Student: The target is a putative secreted Zn-dependent protease from an unclassified Rhodanobacter: MQFPINRALLSVIRRARAMLANTLNSVAYVMLVLVAMSSAEATPVDAPSTGNPDGYVLNEQVNYYSVTGDDGSTLRRSLDSQGPVGVDGKRYDGYTRWNVHWDYVTESDASNTCAVVSSNIVLNVEITLPQWQPAIDVPDSLQRRWSLYLKALRGHEDGHLENAEMEAMAIDHLLQTIGPQSDCQILDEKLQTLGQQILQHFRDNDVEYDQRTEHGRTQGAVFP

The starting binder is a nanobody: QVQLQESGGGLVQAGGSLRLSCAVSGITVSEVSMYWYRQAPGKQRELVAIILQVGDTLYADSAKGRFTISRDNTKNTVYLQMDNLKPEDTAVYYCNAGLNGKNYWGQGTQVTVSS

In silico complex, binder last:
């Protein structure tokens, strides 16, 4: 049985997080005498701009499958036979799987209002890409074409990663900004409903991304 | 019947501003998350901004600091205020909402930013 964290401790934790931001912004506020007043706003609720996720953990793994060949047609056949199988049962040159795991802890206070007191959000991403070891006598022109293709394919898969990161940030913002509710069952039902709407939106967007890009073909992920 | 209708697009010089509106019926804008997307010529449709049901907002990097999503619950309308517009912001802008497992899109409004 986990002991619930009392409201006073959580108020201190939330104030300490804000005070740490304010302390850093008070040091930057000495510098901000040069730059005005941004740190009074709730910086932690803004989406991170660069993938430095205070609100979620990104676990990214890139897996490779081997392809063989010494010309365009043999490499194409190797891609067609070795590539990952998508959820639709079709084989692709590259593939991105992702999921968001999200947990939260709620607590009632003495007034019977219930609030989120902590959260844990983990974004797991697995990207699968081809790997080719060319023989010594393979022409440079084929190797350059492969490099351009692989760069485009990685760029396509990065689009899936960007979508998944926006999902994780949206879930984090939901958990950070939902206000207290009259009891914990109401809070939990609301979070599950709103969270599932967010998850569904980004799953649909991920599917539409592949449809619009023809699985990267419109982005140059075409070989030969 | 759910309907989303965007308006407020047009031609504007670089550095200028526009406010887009999305009038919504069949969905209460305060009960769902609302989204703005855009599609530039020859490019994929991309997410621009989110307003969550709880009222918090998120922005794509290309929009952050220049665009503001908001809603007016009494008019059941969502807005995108776009400031310091650049030629690369030229696109058709779409609003979107999800309800009961379905996604709803407006017809879009054209924004053209001239140099």
């Amino acid at each position: 049985m986990q002991f619930p964290i009392n409201r006073a401790l959580l108020s201190v934790i939330r104030r300490a997080r804000a005070m740490l931001a304010n302390t850093l912004n008070s040091v930057a506020y000495v510098m901000l005498v040069l730059v005005a007043m941004s740190s009074a706003e709730a910086t932690p609720v803004d989406a991170p701009s660069t993938g430095n996720p205070d609100g979620y953990v990104l676990n990214e793994q890139v897996n490779y499958y081997s392809v063989t060949g010494d010309d365009g047609s043999t490499l194409r056949r190797s891609l067609d036979s070795q590539g990952p199988v998508g959820v639709d049962g079709k084989r692709y040159d590259g593939y991105t799987r992702w999921n968001v795991h999200w947990d939260y802890v709620t607590e009632s206070d003495a007034s019977n209002t219930c609030a989120v007191v902590s959260s844990n959000i983990v974004l797991n991403v697995e990207i699968t890409l081809p790997q080719w070891q060319p023989a010594i006598d393979v022409p440079d022109s084929l190797q350059r074409r492969w490099s351009l293709y692989l760069k485009a394919l990685r760029g396509h898969e990065d689009g899936h990663l960007e979508n998944a990161e926006m999902e994780a940030m949206a879930i984090d913002h939901l958990l950070q900004t939902i206000g207290p509710q009259s009891d914990c069952q109401i809070l939990d039902e609301k979070l599950q409903t709103l969270g599932q709407q967010i998850l569904q939106h980004f799953r649909d967007n991920d599917v539409e991304y592949d449809q619009r890009t023809e699985h990267g073909r419109t982005q140059g992920a075409v070989f030969p | 019947q759910v309907q989303l209708q965007e308006s407020g697009g047009g031609l504007v010089q670089a550095g200028g501003s526009l406010r887009l509106s999305c009038a919504v019926s069949g969905i209460t804008v305060s009960e769902v998350s609302m989204y703005w997307y855009r599609q530039a010529p020859g490019k994929q449709r991309e997410l621009v901004a989110i307003i969550l049901q709880v009222g918090d907002t998120l922005y794509a990097d290309s929009a952050k600091g220049r665009f503001t999503i908001s809603r007016d619950n009494t008019k059941n309308t969502v807005y995108l205020q776009m400031d310091n517009l650049k030629p690369e912001d030229t696109a058709v802008y779409y609003c979107n909402a999800g309800l009961n497992g379905k996604n709803y899109w407006g017809q879009g409004t054209q924004v053209t930013v001239s140099s």

Where do they meet?

Tutor: On a largely helical surface. Numbering runs sequentially along each chain, not by an antibody scheme. The binder's CDR2 covers a mostly hydrophobic target patch including Met169, His173, Leu174, Ile178 and Leu194. Binder Tyr35 and Tyr37 meet target His201, while binder Leu47 and Ile50 rest against target Phe202. All structures and binding effects here are computed, not measured.

Student: Could L58P with N96L weaken the interaction?

Tutor: Yes, it likely weakens it greatly. Binder Leu58 lies against target Met169, Ala170 and His173, while binder Asn96 grazes target His201. The mutant has no reliable docking position. Proline may distort CDR2, but the two swaps cannot be judged separately.

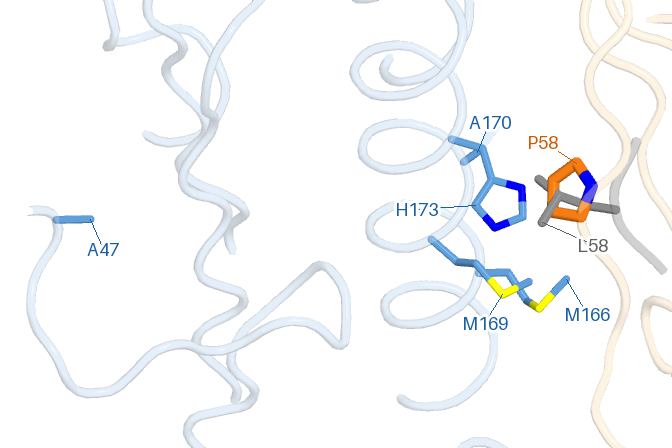
L58P near target Met169, Ala170 and His173, with the old side chain gray, the new one orange and target residues blue. These views use one predicted model apiece and draw its polar contacts as dashes; the discussion ignores those that don't recur across predictions.

Student: Is E31T likely to strengthen binding?

Tutor: No, it probably weakens it sharply. In CDR1, glutamate and threonine alike only brush target Leu194 and Gln197, so the contacts do not explain the loss.

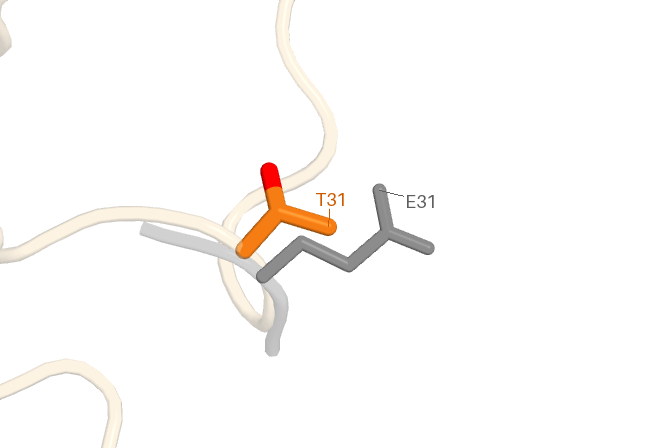
E31T, with no target residue close enough to be drawn.

Student: Suppose V54N were introduced. What would happen to binding?

Tutor: It would probably weaken a great deal. Val54 in CDR2 nestles against target Leu174, Thr177 and Ile178, and the mutant cannot be placed with confidence. A polar amide presumably suits this greasy patch poorly.

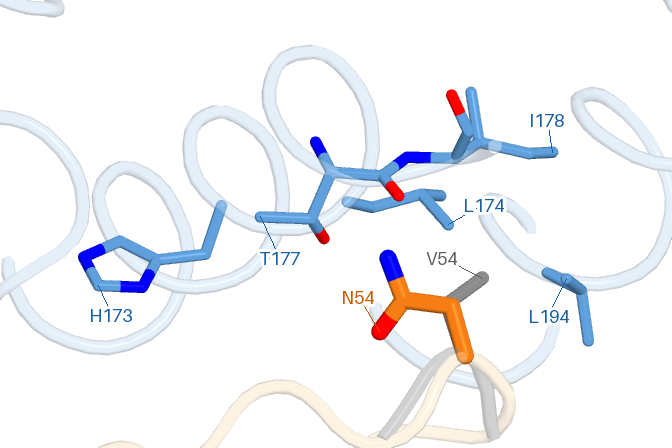
V54N laid onto the earlier pose, near target Leu174, Thr177 and Ile178.

Student: Is Y35E with L52F predicted to make the binder stick better?

Tutor: No, predicted binding is far worse. Tyr35 in CDR1 leans on target His201, and Leu52 in CDR2 on target His173 and Leu174. No dependable arrangement emerges for the mutant. Losing one ring, crowding in another, or both could be responsible.

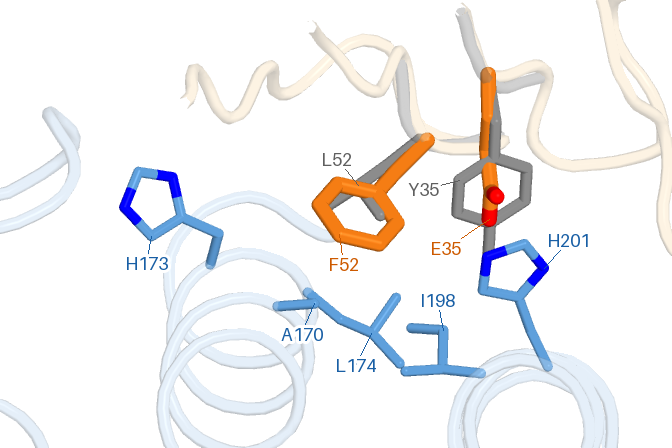
Y35E and L52F laid onto the earlier pose, near target His173, Leu174 and His201.

Student: Would the mutant with L58I and N96V be expected to bind more weakly or more strongly than the incumbent, our best design so far?

Tutor: Much more weakly, most likely. Binder Ile58 keeps leucine's target partners, and Val96, like asparagine, skims target His201. Binder Tyr35 even gains contact with target Phe202, and binder Asn103 a hydrogen bond to target His201, so the contacts leave the drop unexplained.

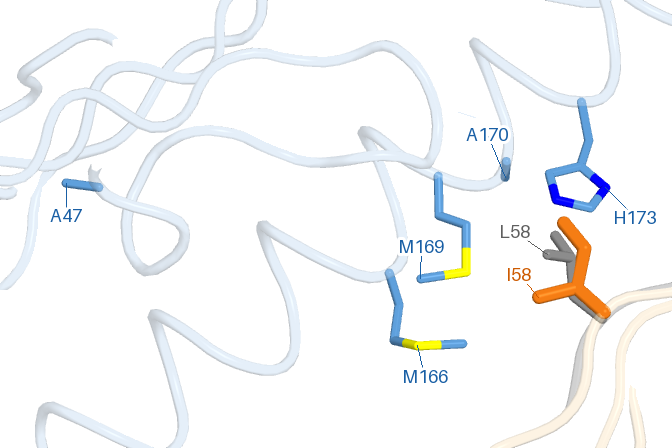
L58I near target Met169, Ala170 and His173.

Student: Could L99E weaken the interaction?

Tutor: Unlikely; it should stay similar. Neither residue at this CDR3 position keeps steady contact with the target, which may be why a charge is tolerated. Binder Tyr35 again reaches target Phe202, without evident benefit. The starting design remains the incumbent.

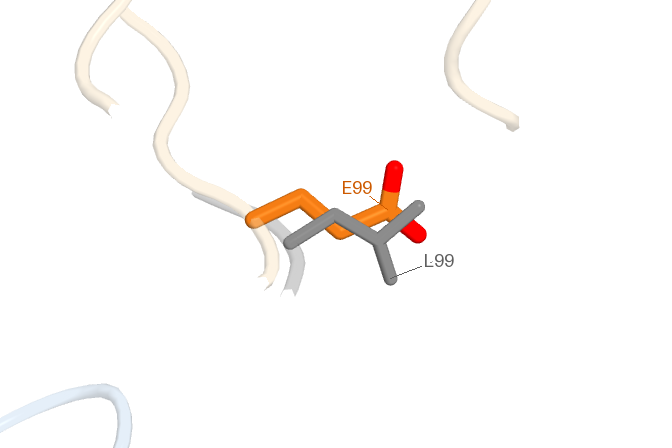
L99E, with no target residue near enough to show.

Student: Is L58I with Y59F likely to strengthen binding?

Tutor: Yes, likely, and both swaps are carried forward in a new incumbent. In CDR2, Ile58 still covers target Met169, Ala170 and His173, and Phe59, like tyrosine, hardly reaches target Met166. Binder Tyr35 gains target Phe202, but it does so in unimproved mutants too. Neither swap can take sole credit. Since Ile58 is acceptable here, N96V looks the likelier culprit in the earlier pair.

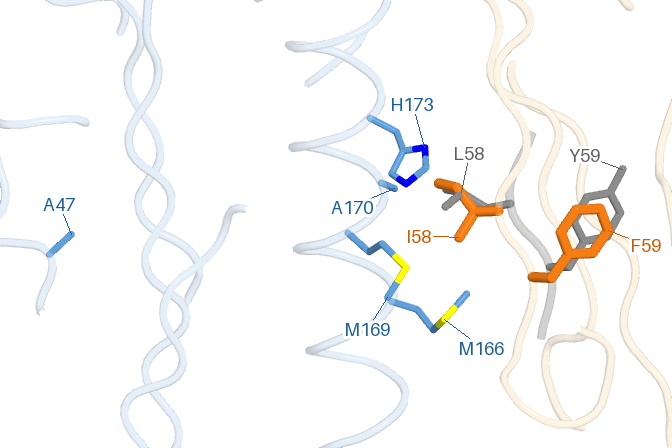
L58I and Y59F near target Met166, Met169, Ala170 and His173.

Student: Suppose D56E were introduced. What would happen?

Tutor: Binding would probably weaken. In the incumbent, Asp56 of CDR2 hydrogen-bonds to target His173 and Thr177. Glutamate touches both without those bonds, and binder Val54 loses contact with target Thr177. The charge is unchanged, so the extra methylene plausibly puts the carboxylate out of position.

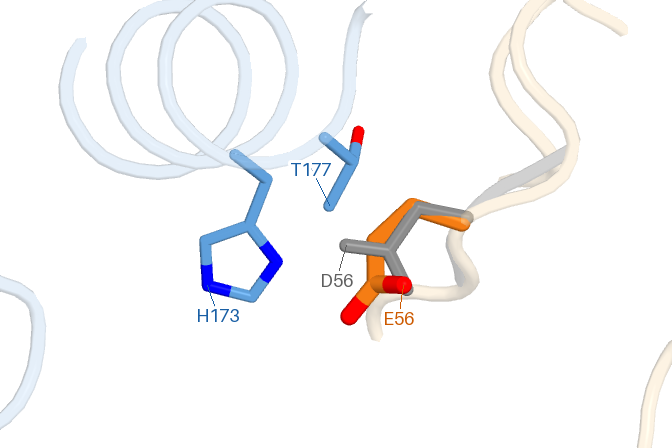
D56E beside target His173 and Thr177.

Student: Is V54E predicted to make the binder stick better?

Tutor: No, it is expected to bind worse. Binder Glu54 leaves valine's patch for target Lys190 and Leu194, forming a salt bridge with the lysine. The binder shifts: its Ser33 gains a hydrogen bond to target Gln197, among other new contacts, but its Tyr35 and Leu47 lose target Phe202. The salt bridge apparently cannot repay the lost hydrophobic packing.

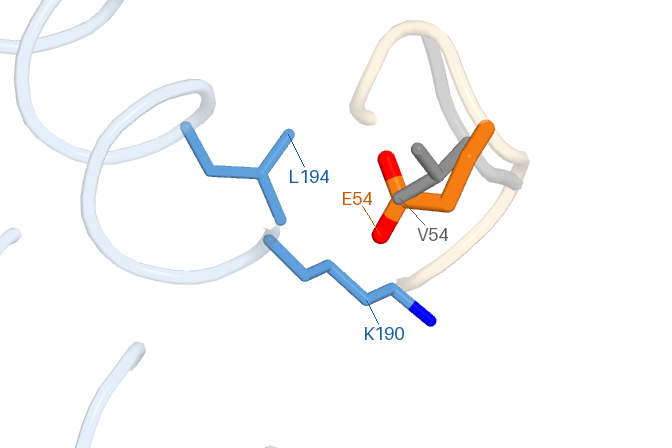
V54E near target Lys190 and Leu194, with the old binder laid onto the new pose.

Student: Is the mutant with L52I and D56K predicted to bind more weakly than the incumbent, or more strongly?

Tutor: Far more weakly, most likely. Binder Leu52 sits against target His173, Leu174 and Ile198, and binder Asp56 bonds to target His173 and Thr177. The mutant finds no convincing fit. Altered branching and reversed charge are both plausible causes.

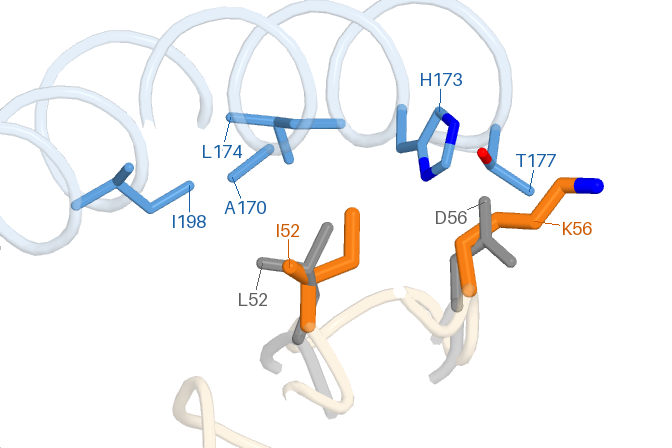
L52I and D56K near target His173, Leu174, Thr177 and Ile198.

Student: Could Q53H weaken the interaction?

Tutor: Yes, it likely weakens it severely. Gln53 in CDR2 rests on target Leu194, while the mutant's placement is uncertain. A rigid ring may fit less easily than flexible glutamine.

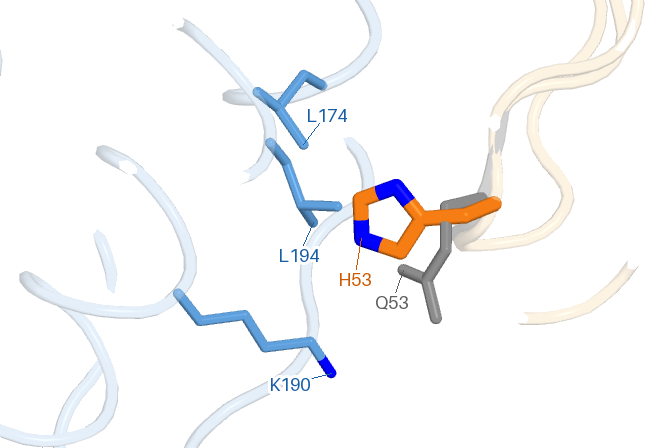
Q53H laid onto the earlier pose, near target Leu174, Lys190 and Leu194.

Student: Is D56R likely to strengthen binding?

Tutor: No, it probably weakens it greatly, leaving no trustworthy pose. Long, positive arginine seems a poor substitute for the aspartate bonding to target His173 and Thr177. Together with D56E, this suggests that the position prefers a short hydrogen-bond acceptor.

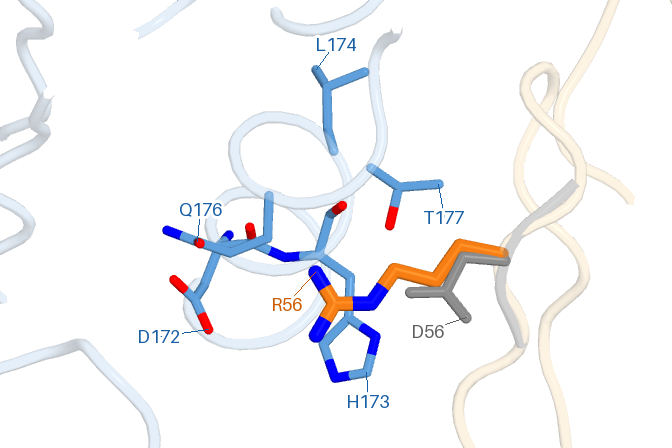
D56R laid onto the earlier pose, near target Asp172, His173 and Thr177.

Student: Suppose Q53V were introduced. What would happen to binding?

Tutor: It would probably fall steeply. Binder Val53 gives up glutamine's contact with target Leu194 and only grazes target Gln197. Valine may be too short, so hydrophobicity alone seems no replacement for glutamine's reach and shape.

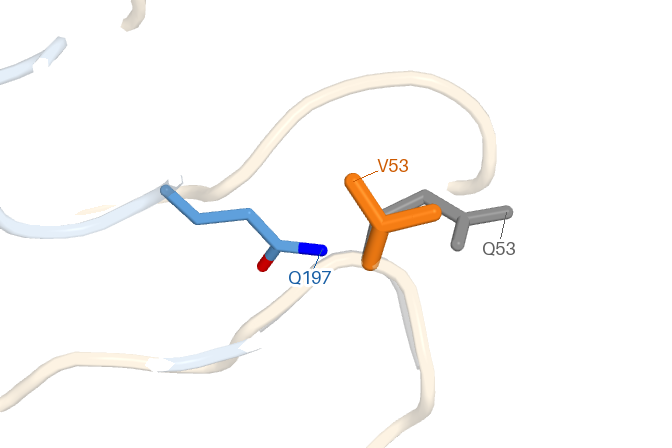
Q53V near target Gln197, with the old binder laid onto the new pose.

Student: Is N96D expected to make the binder stick better?

Tutor: No, modelled binding gets worse. In this comparison, Asn96 of CDR3 hydrogen-bonds to target His201, which aspartate scarcely touches. Binder Asn103 also loses its bond to target Asp204, and binder Arg45 its packing against target Arg212. As the two side chains are similar in size, the neutral amide seems to matter.

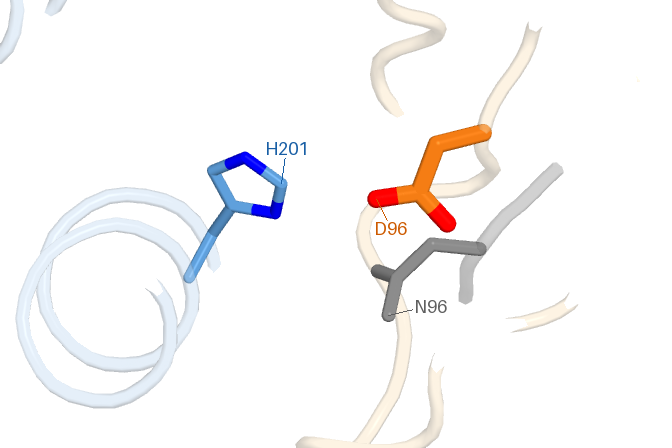
N96D beside target His201.

Student: Would the V54F mutant be expected to bind more weakly than the incumbent, or more strongly?

Tutor: Much more weakly, most likely. Binder Phe54 keeps target Ile178 but trades Leu174 and Thr177 for Lys190 and Leu194. Binder Leu52 and Asp56 lose packing against target His173, and binder Tyr35 loses target Phe202. The ring is probably too large for valine's niche.

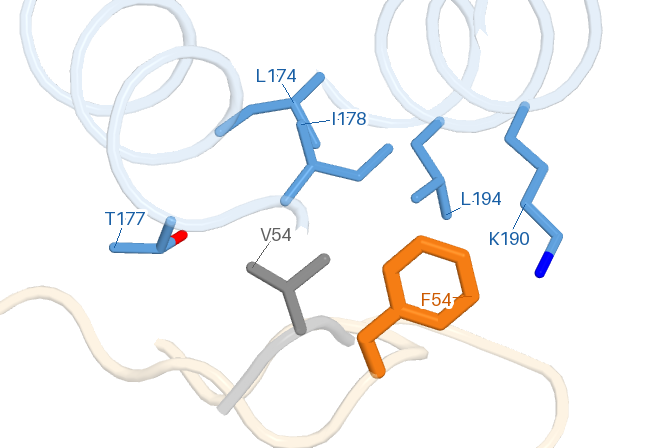
V54F among target Leu174, Thr177, Ile178, Lys190 and Leu194.

Student: Could S33H weaken the interaction?

Tutor: Unlikely; it should strengthen it, and the swap joins the incumbent. Ser33 in CDR1 only brushes target Ile198. Histidine lies against target Leu194 and Ile198 and hydrogen-bonds to the backbone of that leucine. It appears to fill space that serine leaves empty while finding a partner for a ring nitrogen.

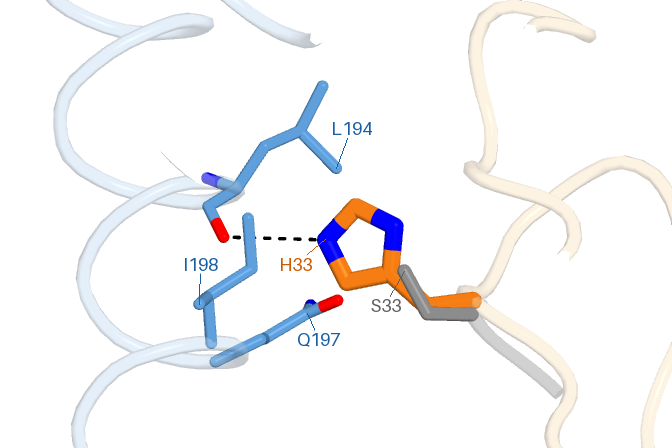
S33H near target Leu194, Gln197 and Ile198.

Student: With His33 in place, is Q53H likely to strengthen binding?

Tutor: No, it probably weakens it, so the binder keeps Gln53. This time histidine holds glutamine's contact with target Leu194, and binder Asn96 gains a hydrogen bond to target His201. However, binder Val54 loses target Leu174, suggesting that the ring disturbs its neighbor's fit.

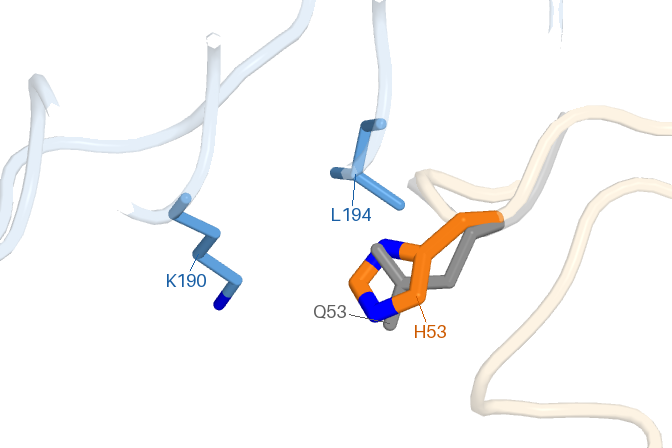
Q53H near target Lys190 and Leu194.

Student: Which design comes out best overall?

Tutor: The one carrying S33H, L58I and Y59F. It is predicted to bind far better than the start, with a confidently modelled interface. Its sequence is: QVQLQESGGGLVQAGGSLRLSCAVSGITVSEVHMYWYRQAPGKQRELVAIILQVGDTIFADSAKGRFTISRDNTKNTVYLQMDNLKPEDTAVYYCNAGLNGKNYWGQGTQVTVSS

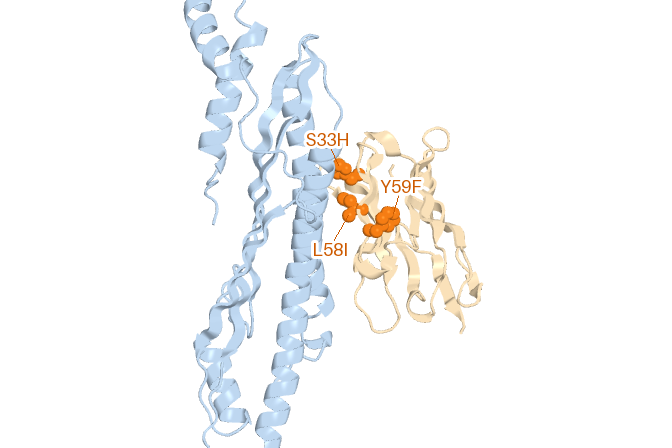
The whole final complex, with the target pale blue, the binder pale orange and the S33H, L58I and Y59F side chains as orange spheres.

Student: What does this target want from a binder?

Tutor: The predictions favor a closely fitted CDR2. That means small, hydrophobic Val54 against target Leu174 and Ile178, short Asp56 bonding to target His173, flexible Gln53 on target Leu194, and aliphatic side chains at binder positions 52 and 58. Ile58 is favored in combination with Phe59.

In CDR1, they favor His33, which both packs and hydrogen-bonds at target Leu194. Binder Tyr35, Tyr37, Leu47 and Ile50 supply aromatic and aliphatic cover around target His201 and Phe202, and binder Asn103 bonds to target Asp204, though no mutant isolates their contributions. Binder Glu31 and Asn96 are worth keeping despite their light or intermittent contacts.

The predictions argue against polarity or bulk at binder position 54, longer or positive side chains at 56, histidine or valine at 53, and aspartate at 96. They favor adding contact where there is room, while leaving the existing packing in place.